Q: How does the starting nanobody sit on its target, the addiction module toxin RelE from Collinsella sp. AM13-34?

Target: MSVARFKVEFYDKTAEKEYLSLDGSVRAMVDKGIARLALRADEIGKPLSGLLAGCRELKFRTDGIRVIYRIRDGYFTCWFVG

Starting nanobody: QVQLVESGGGLVQAGDSLRLSCAASGRGFIPLAMGWFRQALGKEREFVAVINYYDDSTYYTDSVKGRFTISRDNAKNTVYLQMNSLKPEDTAVYYCARLFLLDDDLNPGNIVVDYWGQGTQVTVSS

A: Every structure and outcome here is a computed prediction, not a laboratory measurement. Numbering is sequential along each chain, not an antibody scheme.

The binder's CDR3 makes backbone hydrogen bonds with the target's Met1, Ser2 and Ala4, and lays Phe100 and Leu102 against the helix around target Ala35. CDR1 meets target Phe10, Tyr19 and Leu20, while the framework covers Met1. Each variant is built on and compared with the best design so far, the template.

Q: Could Ile30→Lys + Pro31→Met in CDR1 weaken the interaction?

A: Unlikely; it should stay similar, so the template stands. Lys30 gives up isoleucine's packing against target Phe10 and Tyr19. Met31 loses a backbone hydrogen bond to target Arg27 but keeps Leu20 and reaches Tyr19, perhaps compensating.

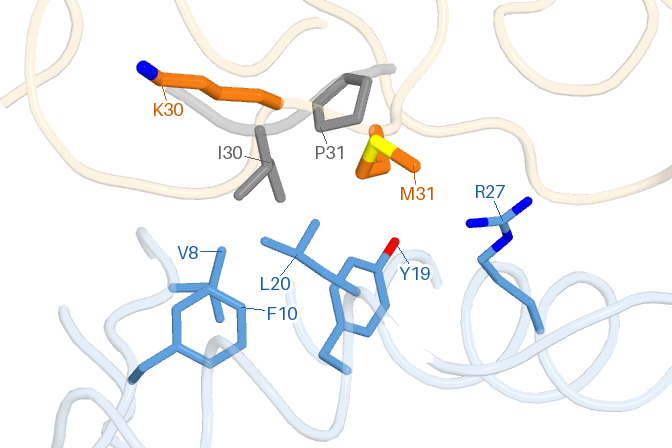
Ile30→Lys + Pro31→Met, with old side chains gray and new ones orange, beside target Phe10, Tyr19, Leu20 and Arg27 in blue. In every panel, a dashed line is a polar contact in that particular model; the discussion ignores those that don't recur across predictions.

Q: What is Leu101→Asn in CDR3 likely to do to binding?

A: Likely diminish it greatly. Leu101 only grazes target Asp31, Lys32 and Ala35, yet the variant cannot be placed reliably. Those light contacts don't explain the loss; leucine may support the loop's shape.

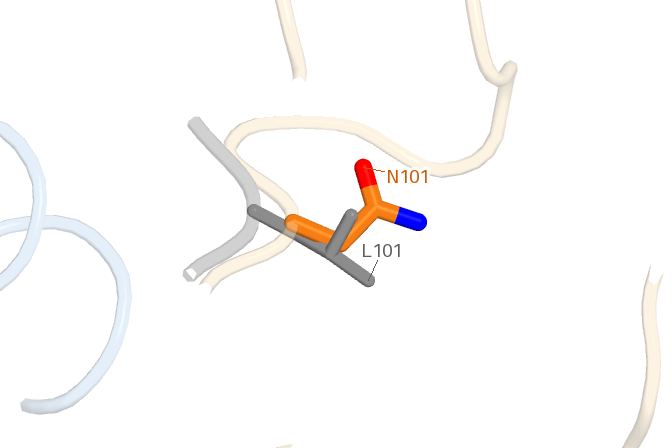
Leu101→Asn, with no target residue near enough to draw.

Q: Does Ile30→Trp strengthen the binder's hold?

A: Yes, predicted binding strengthens, and this becomes the template. The contacts don't show why: isoleucine rests against target Phe10 and Tyr19, whereas the larger tryptophan only brushes Leu20 and Arg27.

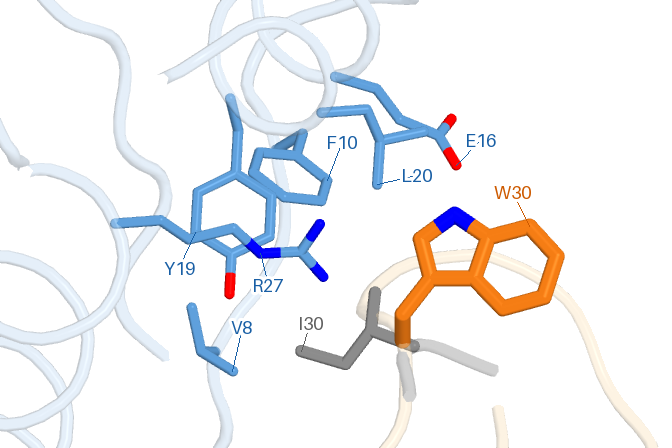
Ile30→Trp beside target Phe10, Tyr19, Leu20 and Arg27.

Q: Does the Trp30→Val variant gain or lose affinity?

A: It loses predicted affinity. Valine nestles against target Phe10, Glu16 and Tyr19, and other contacts appear, although binder Asp114 loses its backbone hydrogen bond to target Lys7. More contacts need not mean a better design.

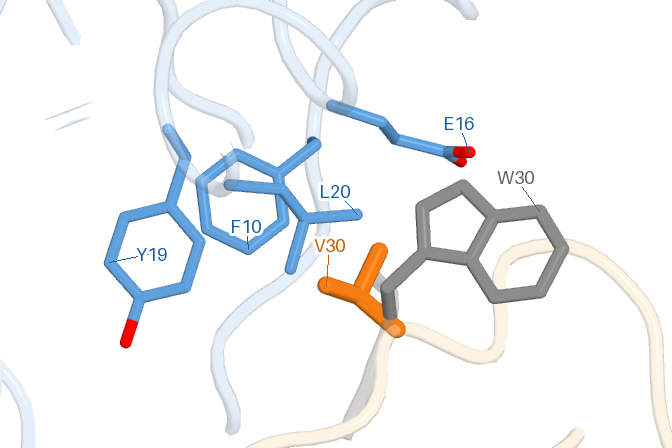
Trp30→Val, with the old binder laid onto the new pose, beside target Phe10, Glu16, Tyr19 and Leu20.

Q: Could Trp30→Arg + Asp103→Trp weaken the interaction?

A: Yes, it likely does. Arg30 engages target Tyr19 and forms a salt bridge with Asp31, but nearby Arg27 may repel it. In CDR3, Trp103 loses aspartate's light touch on target Lys32, and Phe100 leaves target Val8. Neither swap can be blamed alone.

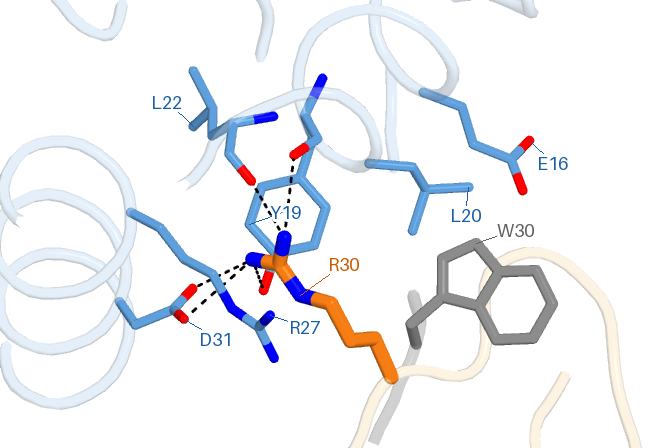
Trp30→Arg beside target Tyr19, Arg27 and Asp31.

Q: What is Phe100→Leu + Ile111→Leu in CDR3 likely to do?

A: Likely enhance binding, and both swaps join Trp30 in the template. The smaller Leu100 keeps target Ala35 but releases Val8 and Ile34. Leu111 keeps the backbone bond to target Ser2 but leaves Met1. These thinner contacts don't explain the gain, which belongs to the pair.

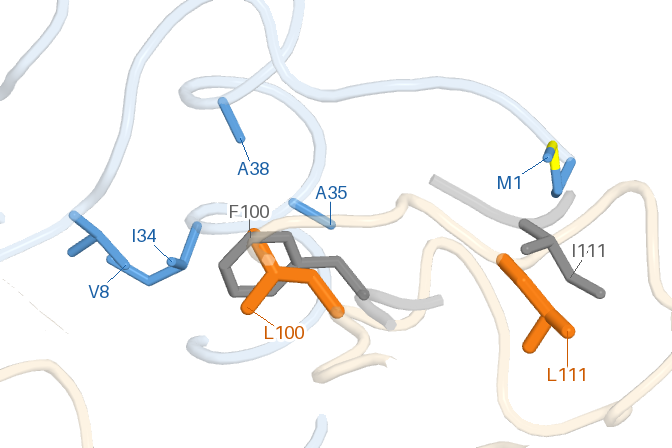
Phe100→Leu + Ile111→Leu beside target Met1, Val8, Ile34 and Ala35.

Q: Does Leu100→Phe + Val112→Leu tighten the hold?

A: No, modelled binding gets much weaker. Phe100 adds target Ile34 and Ala38, and Leu112 spreads beyond target Ala4 and Leu39 to Ser2, Val3 and Ala38. Meanwhile binder Leu102 loses target Arg36 and Leu39, suggesting that the combined bulk displaces it.

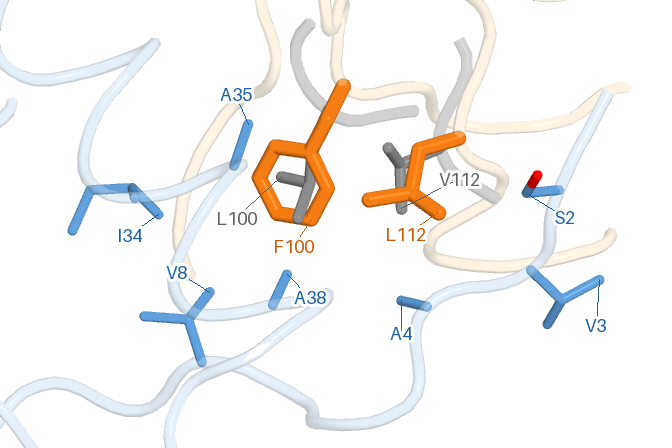
Leu100→Phe + Val112→Leu beside target Ser2, Ala4, Ile34 and Ala38.

Q: Is affinity gained or lost with Trp30→Val + Leu101→Trp?

A: A large loss is predicted. In this template, Trp30 lies against target Tyr19 and Leu20. Val30 trades Leu20 for Phe10 and Glu16, while binder Phe29 loses target Val8, Phe10 and Tyr19, which may be costly. Trp101 skims the helix much as leucine does, and its share is unclear.

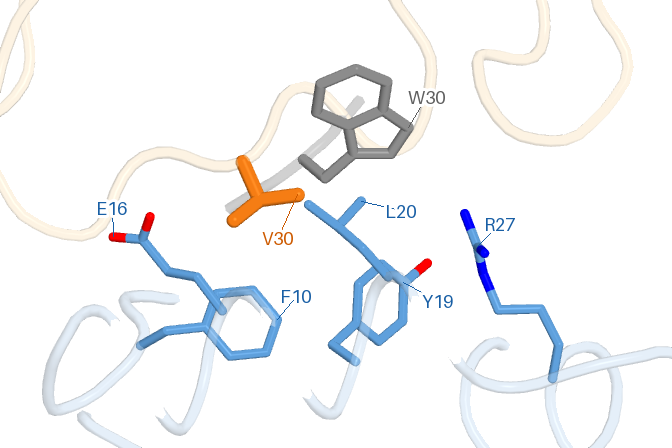
Trp30→Val beside target Phe10, Glu16, Tyr19 and Leu20.

Q: Could Val113→Trp in CDR3 weaken the interaction?

A: Yes, it likely weakens it. Trp113 retains the backbone bonds to target Ser2 and Ala4 and adds packing against Met1. However, binder Pro108 and Trp116 lose Met1, and Leu111 loses its bond to Ser2, as though the big ring crowds out its neighbours.

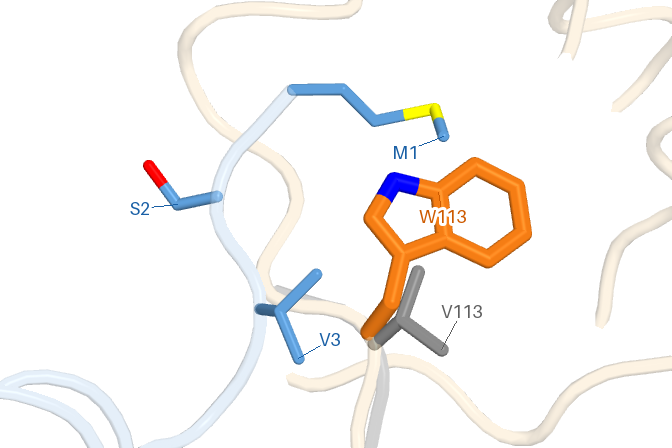
Val113→Trp beside target Met1, Ser2 and Val3.

Q: What should Leu100→Phe + Gly109→Thr in CDR3 do to binding?

A: Likely diminish it. Phe100 regains target Val8 and Ile34 while binder Phe29 loses Ile34, so the rings may compete. Position 109 has no lasting target contact either way, but replacing flexible glycine could strain the loop.

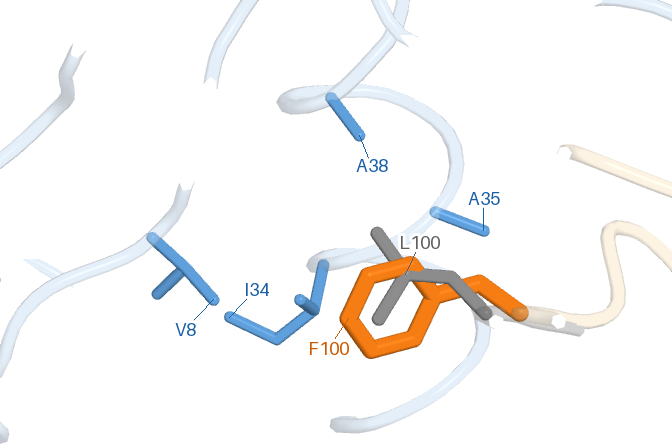
Leu100→Phe beside target Val8, Ile34 and Ala35.

Q: Does Tyr115→Asn in CDR3 strengthen the hold?

A: No, binding is expected to weaken. Tyrosine lies against target Lys7, probably offering its ring to lysine's long side chain, which the shorter asparagine hardly reaches.

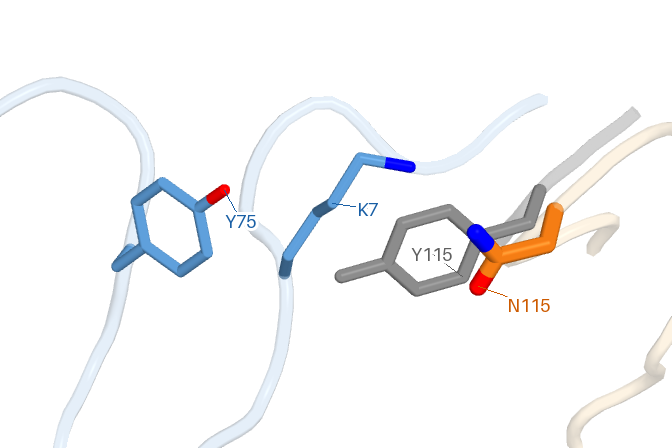
Tyr115→Asn beside target Lys7 and Tyr75.

Q: Does Asp104→Glu in CDR3 gain or lose affinity?

A: Neither; predicted affinity is about the same, so Asp104 stays. The longer glutamate exchanges a salt bridge with target Lys32 for packing against Ala28, and contacts appear elsewhere. That bridge seems replaceable.

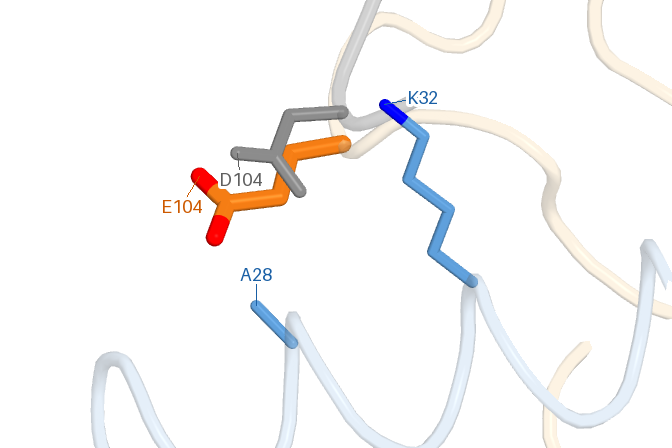
Asp104→Glu beside target Ala28 and Lys32.

Q: Could Gly28→Asp + Leu111→Ile weaken the interaction?

A: Yes, that is the prediction. Ile111 recovers packing against target Met1, while Asp28 in CDR1 loses glycine's faint contact with target Phe10. Added charge or reduced flexibility might hurt, but the swaps' effects cannot be separated.

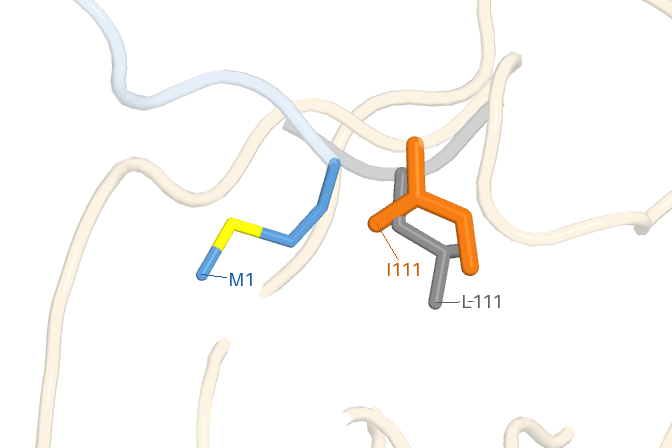
Leu111→Ile beside target Met1.

Q: What is Tyr54→Asp in CDR2 likely to do to binding?

A: Likely nothing, and the template is unchanged. Neither side chain holds a steady target contact, which may explain the tolerance, although binder Phe29 loses target Tyr19 and Ile34.

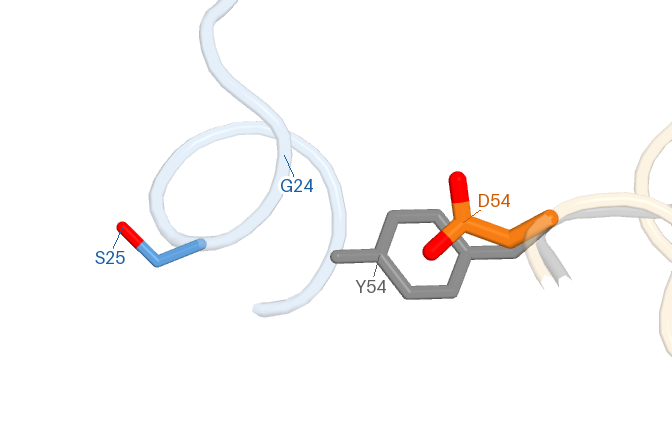
Tyr54→Asp beside target Gly24 and Ser25.

Q: Does Tyr115→Gly firm up the hold?

A: No, computed binding gets weaker. Without a side chain, glycine scarcely meets target Lys7. New contacts from binder Val113 and Asp114 apparently cannot replace the ring's packing.

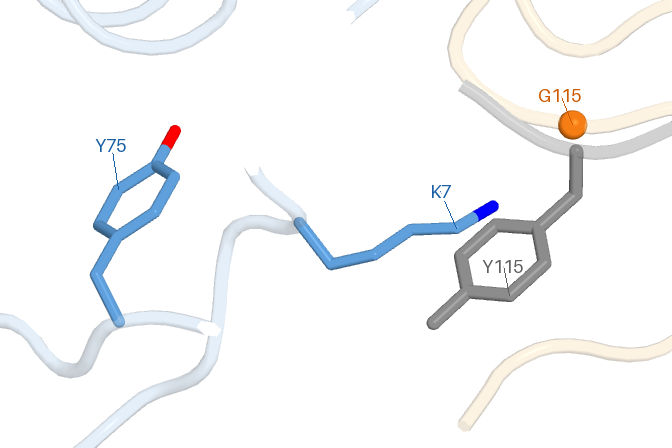
Tyr115→Gly beside target Lys7 and Tyr75.

Q: Does the Asp103→Glu + Tyr115→Gln variant gain or lose affinity?

A: It is predicted to lose affinity. Glu103 grazes target Lys32 as aspartate does, while Gln115 lets go of target Lys7. The single swaps at 115 make the missing tyrosine the likelier cause.

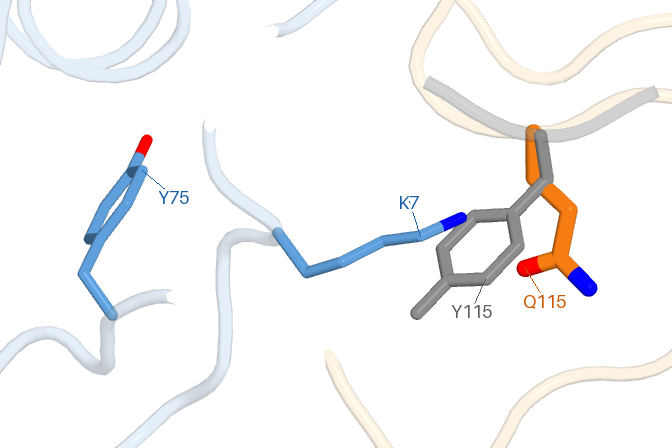
Tyr115→Gln beside target Lys7 and Tyr75.

Q: Which design comes out best overall?

A: The one carrying Ile30→Trp + Phe100→Leu + Ile111→Leu. It is predicted to bind far better than the start, with a confidently modelled interface.

Final nanobody: QVQLVESGGGLVQAGDSLRLSCAASGRGFWPLAMGWFRQALGKEREFVAVINYYDDSTYYTDSVKGRFTISRDNAKNTVYLQMNSLKPEDTAVYYCARLLLLDDDLNPGNLVVDYWGQGTQVTVSS

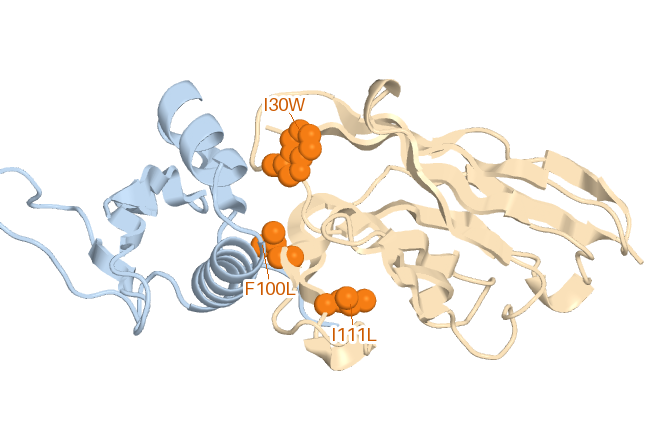
The final complex, target pale blue and binder pale orange, with Trp30, Leu100 and Leu111 as orange spheres.

Q: What does this target want from a binder?

A: The predictions favor hydrophobic packing combined with backbone pairing. In CDR1, that means aromatic rings: Phe29 against target Val8, Phe10, Tyr19 and Ile34, and Trp30 against Tyr19 and Leu20. In CDR3, Leu100 and Leu102 cover the helix around target Ala35, compact Val112 meets target Ala4 and Leu39, and Tyr115 offers a ring to target Lys7. The backbones of binder Pro108, Leu111 and Val113 bond to the target's N-terminus, while framework Phe37 and Trp116 cover its Met1.

They also favor leucines at 100 and 111 as a pair, and keeping Leu101 despite its sparse contacts. Binder positions 54 and 104 tolerate the swaps tried. The changes to avoid are valine at 30, asparagine at 101, tryptophan at 113, added bulk at 100 and 112 together, and small or amide side chains at 115.